Scientist: The target is bacterial large ribosomal subunit protein bL9: MKVILQKDIKGTGKKGELHEVSDGYARNYLFPRGLAVEASKNALNELENREAAKAHHLAEEKKQAEENAKVIETKTLSIKAKAGASGRLFGAVTAKEIAEELKAQTGIAVDKRKIITPEIKAYGEYTCEVKLNQGITAKLMVQIGE

The starting design is an antibody Fv: VH: QVQLQESGPGLVKPSETLSLTCTVSGFIYDVYPDHWVRQAPGKGLEWLGVITDDGVTHYNTPFTSRLTISVDTSKNQFSLKLSSVTAADTAVYYCARHLLPDDFHWGQGTLVTVSS VL: EIVLTQSPDFQSVTPKEKVTITCRASQSIRKDLHWYQQKPDQSPKLLIKHASTLLSGIPSRFSGSGSGTDFTLTINSLEAEDAATYYCQQGYSLLLTFGQGTKLEIK

Modelled complex:
Amino acid sequence: MKVILQKDIKGTGKKGELHEVSDGYARNYLFPRGLAVEASKNALNELENREAAKAHHLAEEKKQAEENAKVIETKTLSIKAKAGASGRLFGAVTAKEIAEELKAQTGIAVDKRKIITPEIKAYGEYTCEVKLNQGITAKLMVQIGE
Amino acid sequence: QVQLQESGPGLVKPSETLSLTCTVSGFIYDVYPDHWVRQAPGKGLEWLGVITDDGVTHYNTPFTSRLTISVDTSKNQFSLKLSSVTAADTAVYYCARHLLPDDFHWGQGTLVTVSS
Amino acid sequence: EIVLTQSPDFQSVTPKEKVTITCRASQSIRKDLHWYQQKPDQSPKLLIKHASTLLSGIPSRFSGSGSGTDFTLTINSLEAEDAATYYCQQGYSLLLTFGQGTKLEIK
């Protein structure tokens, strides 16, 4: 019978693949373990629709990430901070503060864990890396001053 | 290329236990249906049983009381033990691995003779 | 238990002739029947899976047909290297079974 794999089967196939297998193997090994389902006409159509929707969703995310990267790379983010007597900033500028300010100035929300920043201990200009969806990255210029 | 090789004693005394090991080499996979099949001299093929990667076994009915199939995934091996053998158990023993979507990959076979 | 009965048990055939081997199952096995070729001192070799699907590398003179209980292996123009024993095998049941075999000899 024809089956659609529900999980990756090492050395044999990946989730979503269509395979022809012996009936006894499917009924006694694959189906009870949730490794495959019988490939009905509706199941084949559903598989095709699901893969197309998934591909479309990923393409939309990539397009949005590319647009966001362009905006981020054209922006110098100005952040005000205060330094102590030693010249060291009070309340060091962190990825959290950069994410908050980026949203405030561009409308782009980014998880603070996706912002790679150097240690910001003094006034000056810094370059951060922002990790966006689908492997897209952007360079963010940050200026720290009074 | 997947390759299977049977190994074990070629001569076993009546009433003793026949013990064989199949070693799988080449491209290394998880354990999938691993079978033992035998063929008595001048006779047809006889399926003995199967083991899967979770250790579940299924044996041909005449052998359920005498047959044990086991797997050692760390060595890429599966094994056959057939207890209380008689001359009727003299055969060429084959191991085979069922790889989806492929067909069975067979070993070359090993003759086991049951004789005093 | 699903019993597979092959016919004939033995056949002596002239080269280039058409050979037909049958396999009858004791109950319906849909299309879950497979054909093997075994030459002396060799492991069985799968020729046809699921009644009619020819494996890669098998000569096109081999074909299979049938479903339910009656299945046929055909060799359209027999070659000398086709001298072998042929087995059918079912995978419909948890307990796999083989037919008793058909030995082909070349005159």

How does it sit?

Colleague: All structures and binding outcomes here are computed predictions, not measurements. H: and L: mark the binder's heavy and light chains, target residues have no prefix, and numbering is sequential along each chain.

H:P33, H:H98 and H:L100 gather around target Y25, with H:L100 also reaching T12 and V21. H:T52 rests on Y29, H:D54 forms a salt bridge with R33, and H:Y32 hydrogen-bonds to the K10 backbone. The light chain covers the start of a target helix, where L:R30 pairs with D23 and the backbones of L:G91 and L:Y92 hydrogen-bond to that of G24. This design is the current lead.

Scientist: What do H:Y32W and L:Y92L do?

Colleague: The design ranks lower. It has no reliable pose, so its contacts are unknown. Tryptophan may not reproduce the bond from H:Y32 to K10, and leucine may fit D23 differently, but neither edit can be singled out.

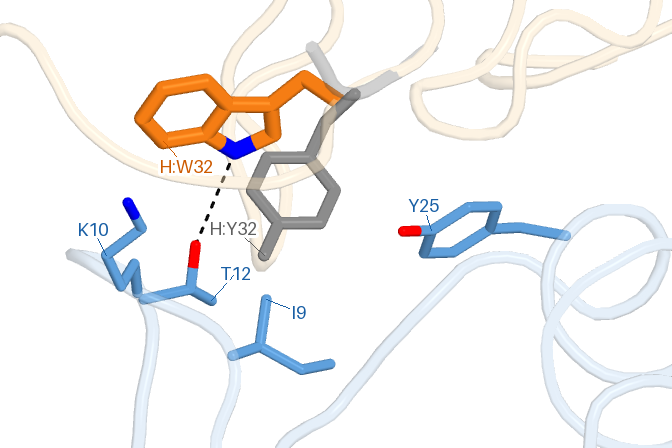
H:Y32W near target I9, K10, T12 and Y25, with the old side chain gray, the new one orange and target residues blue. Here and below, any dashes link polar atoms that lie close in one sampled model; a bond that most other predictions lack is treated as absent in the text.

Scientist: How about L:R30E with L:L94Y?

Colleague: That pair is predicted to weaken binding. The placement is uncertain, but glutamate replaces the positive partner of D23 with a like charge, so repulsion is plausible. Tyrosine also adds bulk where L:L94 meets N28.

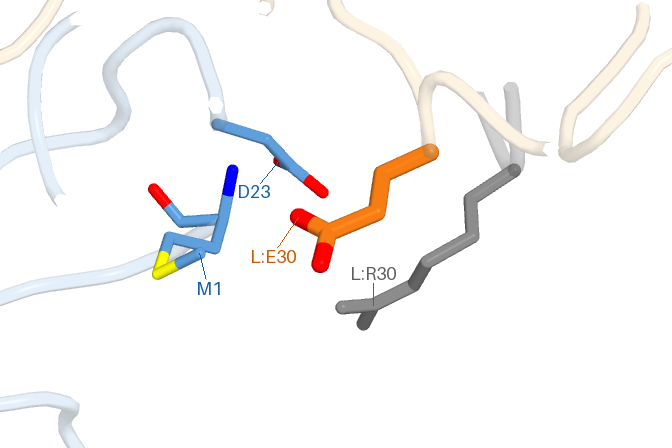
L:R30E overlaid on the earlier pose, with target M1 and D23.

Scientist: And H:L100S with H:P101L?

Colleague: It scores about level with the current lead, which stays. Serine gives up the packing on T12, V21 and Y25, only grazing T12. The new H:L101 covers all three, plus H19, which proline only brushed. One leucine seems to stand in for the other on this largely hydrophobic patch.

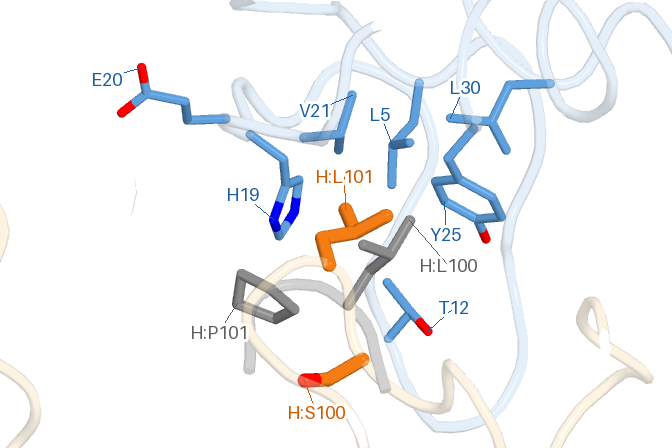
H:L100S and H:P101L with target T12, H19, V21 and Y25.

Scientist: What happens with H:H98F and L:H34L?

Colleague: This is a poorer predicted binder, with no dependable pose. In the current lead, H:H98 lies against Y25 and L:H34 skims S22. Both replacements remove side-chain hydrogen bonding, which may matter beside these hydroxyl-bearing residues.

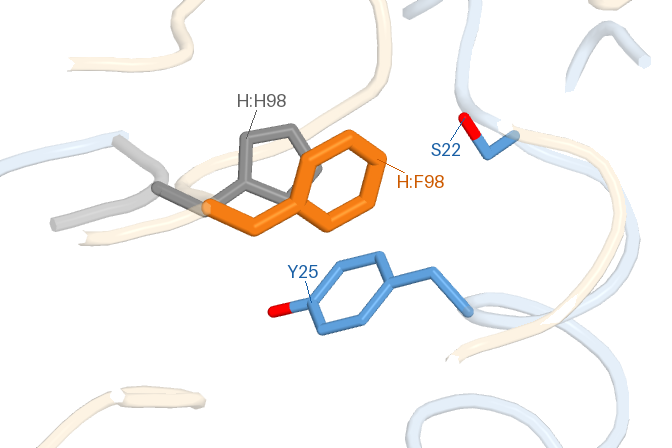
H:H98F overlaid on the earlier pose, with target S22 and Y25.

Scientist: What about H:P33E and L:Y92N?

Colleague: The design scores below the current lead and cannot be placed with confidence. Glutamate puts a charge where proline meets the Y25 ring, possibly a poor match, while asparagine removes the ring lying on D23.

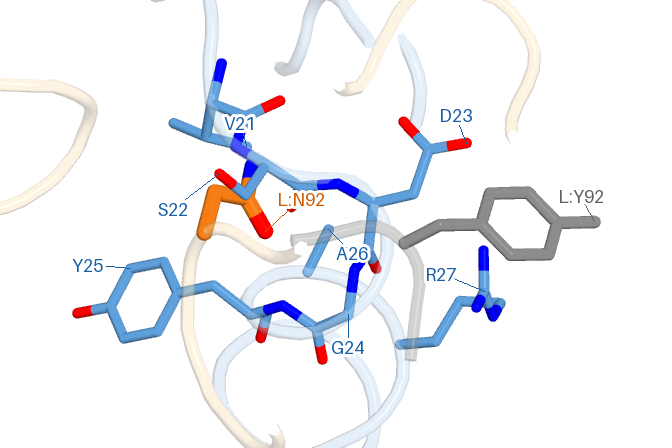
L:Y92N overlaid on the earlier pose, near target D23, G24 and R27.

Scientist: Suppose we combine L:G91Y and L:Y92S?

Colleague: By the model, it is less likely to bind. Both original residues hold G24 through their backbones. No clear pose emerges, but a tyrosine in place of glycine could crowd that close approach.

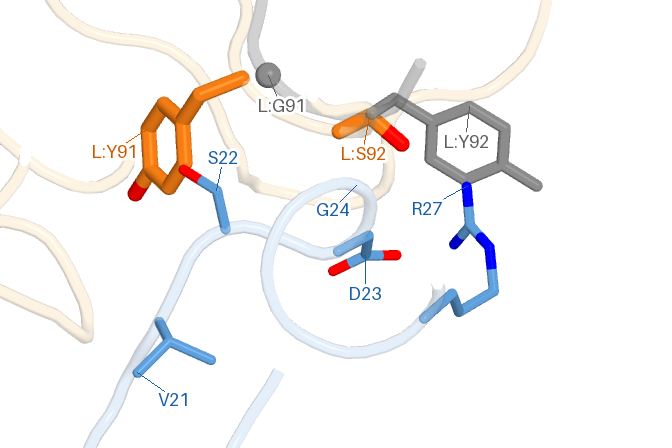
L:G91Y and L:Y92S overlaid on the earlier pose, near target S22, D23, G24 and R27.

Scientist: How do H:P101Y and L:Y92N fare?

Colleague: They rank lower. A large ring replaces the proline beside H19, and the ring against D23 goes. Without a trustworthy structure, the contacts cannot say which matters.

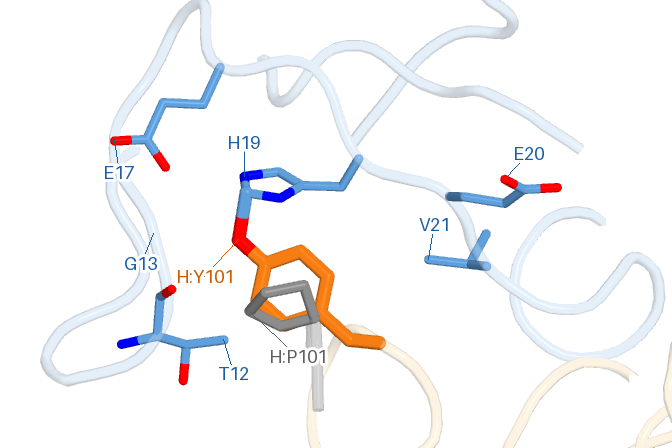
H:P101Y with target T12, H19, E20 and V21.

Scientist: And L:T53A with L:G91Y?

Colleague: Predicted binding weakens, and the pose is unresolved. L:T53 has no consistent target contact, whereas L:G91 bonds to G24, so I suspect the glycine edit, though it is not isolated.

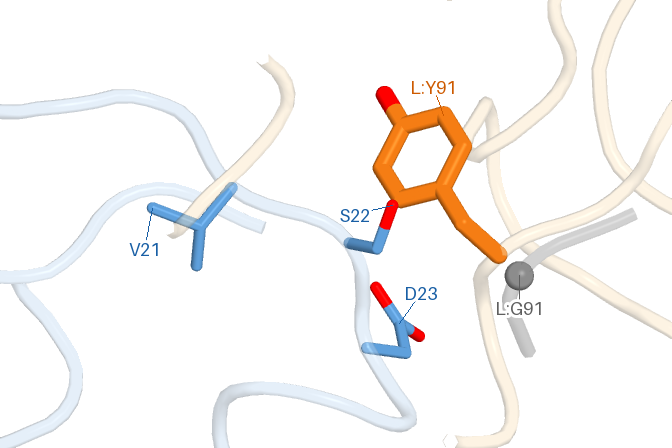
L:G91Y overlaid on the earlier pose, with target V21, S22 and D23.

Scientist: What of H:Y29L with L:G91A?

Colleague: That also scores below the current lead, without a settled pose. H:Y29 only brushes K10 beforehand. Perhaps even a methyl group disturbs the approach of L:G91 to G24, or the loop needs a backbone shape that glycine adopts most easily.

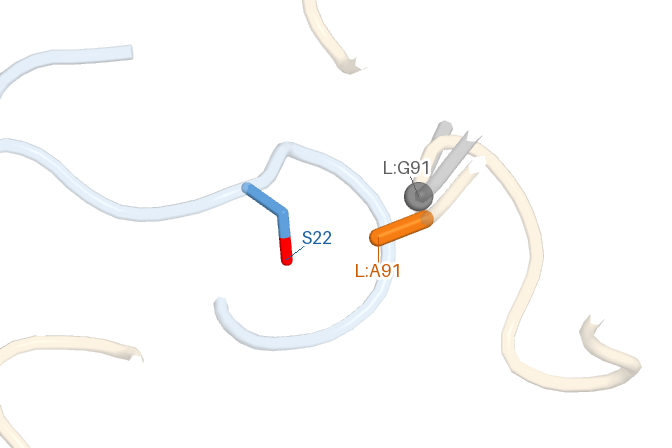
L:G91A beside target S22.

Scientist: What do H:P101G and L:Y92S give?

Colleague: The rank is about unchanged, so neither is kept. Serine retains the backbone bond to G24 but loses the D23 packing and the R27 bond. Glycine lightly touches E20 and V21 instead of H19, while neighbouring H:L100 gains L5 and H19 and loses Y25. Gains may offset losses, but in this pairing the L:Y92 ring appears dispensable.

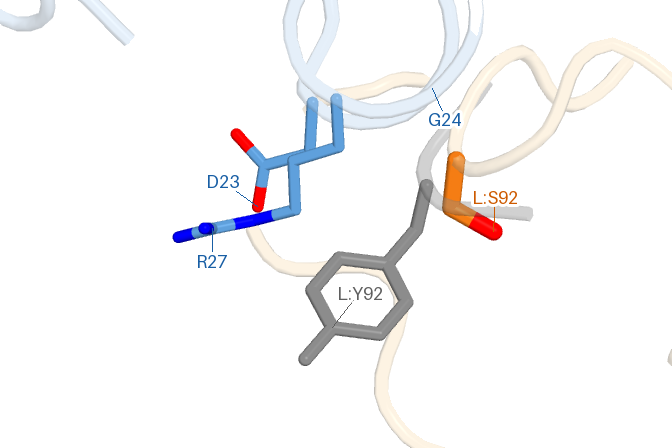
L:Y92S with target D23, G24 and R27.

Scientist: And L:H50F with L:Y92Q?

Colleague: It is a comparable predicted binder, and the current lead stands. Phenylalanine keeps histidine's contacts with E20 and V21 and adds S22. Glutamine still lies against D23 and now hydrogen-bonds to it, losing the R27 bond. Again the backbone link to G24 survives a change of side chain.

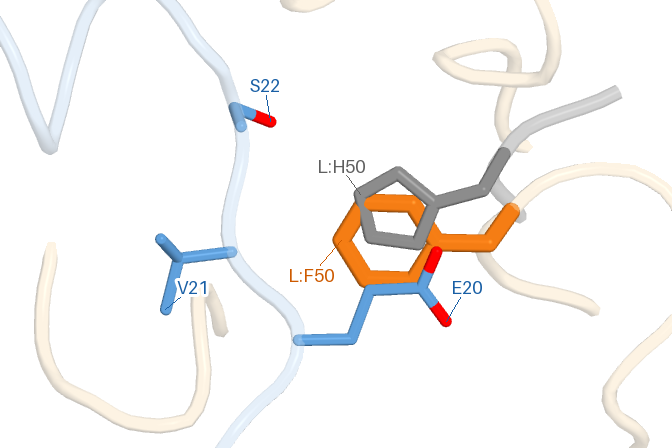
L:H50F with target E20, V21 and S22.

Scientist: How does L:R30Q with L:Y92D compare?

Colleague: It ranks lower, and its placement is unclear. Glutamine cannot form the salt bridge to D23, and aspartate adds a negative charge where L:D32 already sits close to that acid. The likely problem is too much unbalanced negative charge.

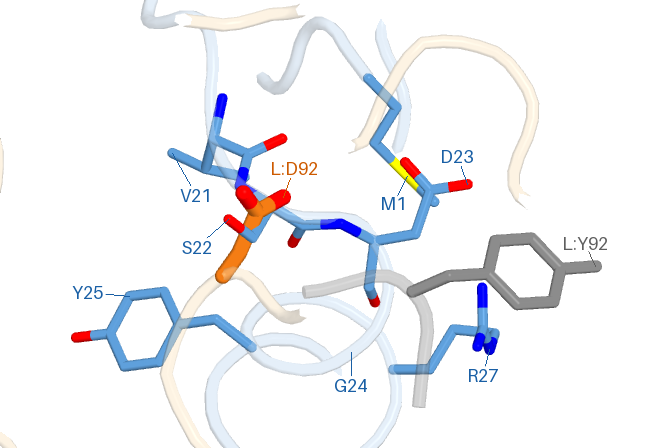
L:Y92D overlaid on the earlier pose, near target D23, G24 and R27.

Scientist: What about H:P33Y and L:L94W?

Colleague: The model makes this design less likely to bind and offers no convincing pose. Proline against Y25 and leucine against N28 both become large aromatics, which may not fit along the helix.

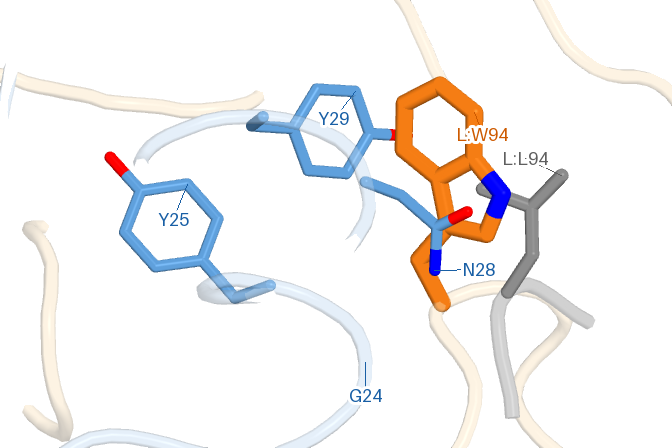
L:L94W overlaid on the earlier pose, with target G24, Y25, N28 and Y29.

Scientist: And H:T52M with H:P101D?

Colleague: This design scores above the current lead and replaces it, so both edits carry forward. Methionine keeps the packing on Y29 but loses threonine's hydrogen bond to R33. Aspartate lies against H19 and hydrogen-bonds to it, where proline hardly reached. Elsewhere H:V31 and the H:Y32 backbone engage Y29, the H:Y32 bond to K10 goes, and H:L100 trades V21 and Y25 for L5. A flexible nonpolar chain suits an aromatic ring, and a carboxylate suits histidine, so either edit could contribute.

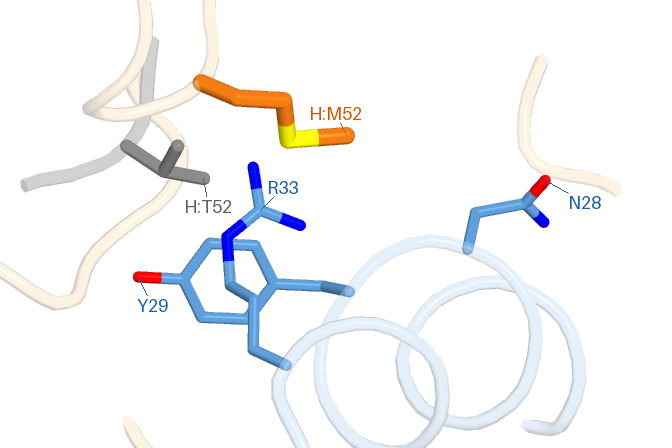
H:T52M with target N28, Y29 and R33.

Scientist: What happens with H:P33L and H:H58Y?

Colleague: It is a far better predicted binder and becomes the current lead, keeping both edits. Leucine contacts Y25 and Y29, as proline does in the previous lead, and H:Y58 just grazes N28, where histidine had no lasting contact. New hydrogen bonds join H:D30 to the K10 backbone, H:D53 to Y29 and the H:H98 backbone to Y25, while some contacts go, including the H:Y32 bond to Y29. Leucine may fill the space by the two tyrosines better and help its neighbours settle, but the edited residues' own contacts do not explain so large a gain.

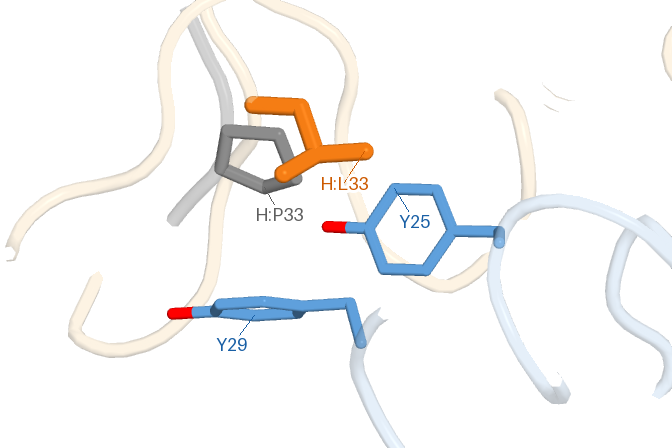
H:P33L with target Y25 and Y29.

Scientist: How about H:D30K and H:M52H?

Colleague: The design ranks far lower, so the current lead stays. Lysine loses aspartate's bond to the K10 backbone and most of its contact there, perhaps because two lysines repel. Histidine keeps Y29 and exchanges N28 for packing and a hydrogen bond with R33. The H:H98 backbone bond to Y25 also disappears. As with threonine, a bond from this position to R33 does not ensure a higher rank.

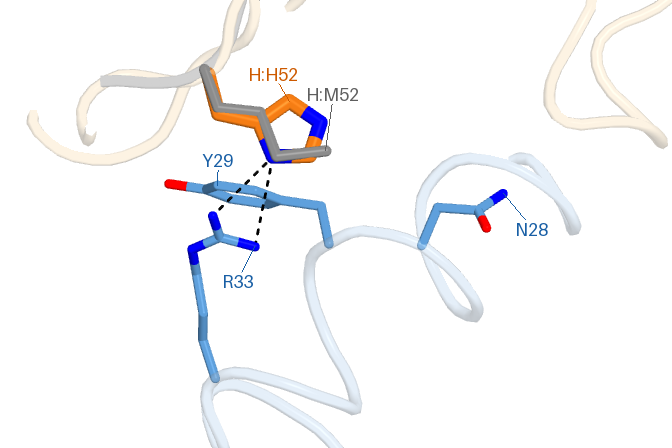
H:M52H with target N28, Y29 and R33.

Scientist: And H:L33G with H:L100V?

Colleague: They are predicted to weaken binding greatly, and neither is kept. Glycine loses hold of Y25 and Y29. In the current lead, H:L100 spans L5, T12, H19, V21, Y25 and L30. Valine retains only V21 and Y25, though its backbone now bonds to S22. The pose shifts, and H:F27 leaves K10 and G11. Both edits remove nonpolar bulk, which probably helps seat the heavy chain.

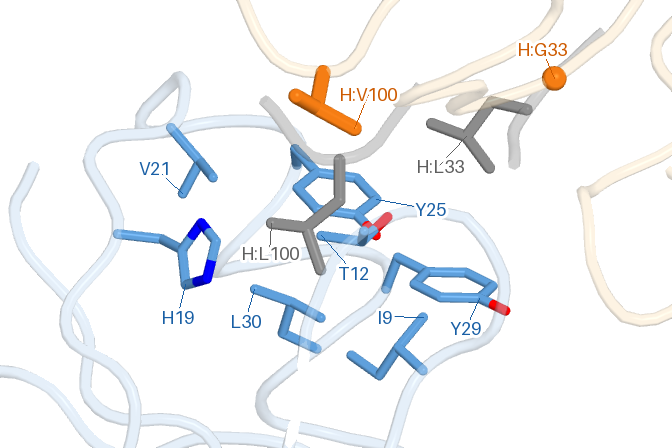
H:L100V and H:L33G with target T12, H19, V21, Y25, Y29 and L30.

Scientist: Which design is best overall?

Colleague: The one carrying H:P33L, H:T52M, H:H58Y and H:P101D. It ranks far above the start, with a moderately confident predicted interface: VH: QVQLQESGPGLVKPSETLSLTCTVSGFIYDVYLDHWVRQAPGKGLEWLGVIMDDGVTYYNTPFTSRLTISVDTSKNQFSLKLSSVTAADTAVYYCARHLLDDDFHWGQGTLVTVSS VL: EIVLTQSPDFQSVTPKEKVTITCRASQSIRKDLHWYQQKPDQSPKLLIKHASTLLSGIPSRFSGSGSGTDFTLTINSLEAEDAATYYCQQGYSLLLTFGQGTKLEIK

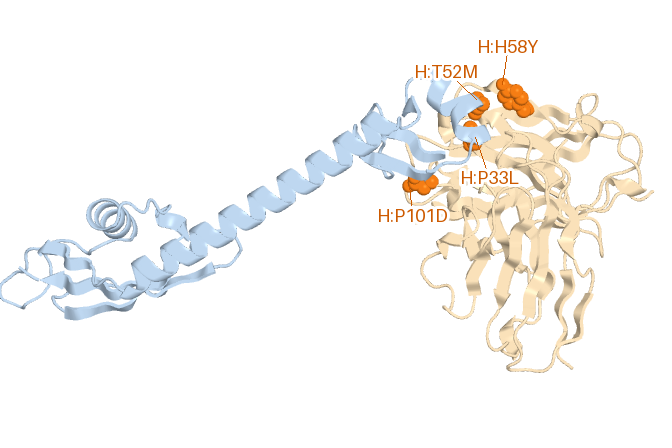
The whole final complex, with the target pale blue, the binder pale orange and side chains that differ from the start as orange spheres.

Scientist: What does this target want from a binder?

Colleague: The predictions favor medium-sized nonpolar side chains around target Y25 and Y29. H:V31 and H:L33 meet both rings, H:M52 lies on N28 and Y29, and H:L100 covers the patch around V21 and Y25.

They favor polar partners around that core: H:D30 for the K10 backbone, H:D53 for Y29, H:D54 for R33, H:D102 and L:D32 for S22, and a positive L:R30 for D23. H:D101 and H:Y58 arrive in improving pairs, but neither has a firm contact in the final interface, so their own value is uncertain.

At G24 they favor backbone hydrogen bonds from L:G91 and L:Y92. The glycine appears best left alone, while the tyrosine can give way to serine or glutamine in some pairings.

Because the edits come in pairs, the cautions are inferences. The predictions disfavor more negative charge near D23, a positive charge beside K10, charged or bulky aromatic replacements for H:L33, and shrinking H:L33 and H:L100 without replacing their packing.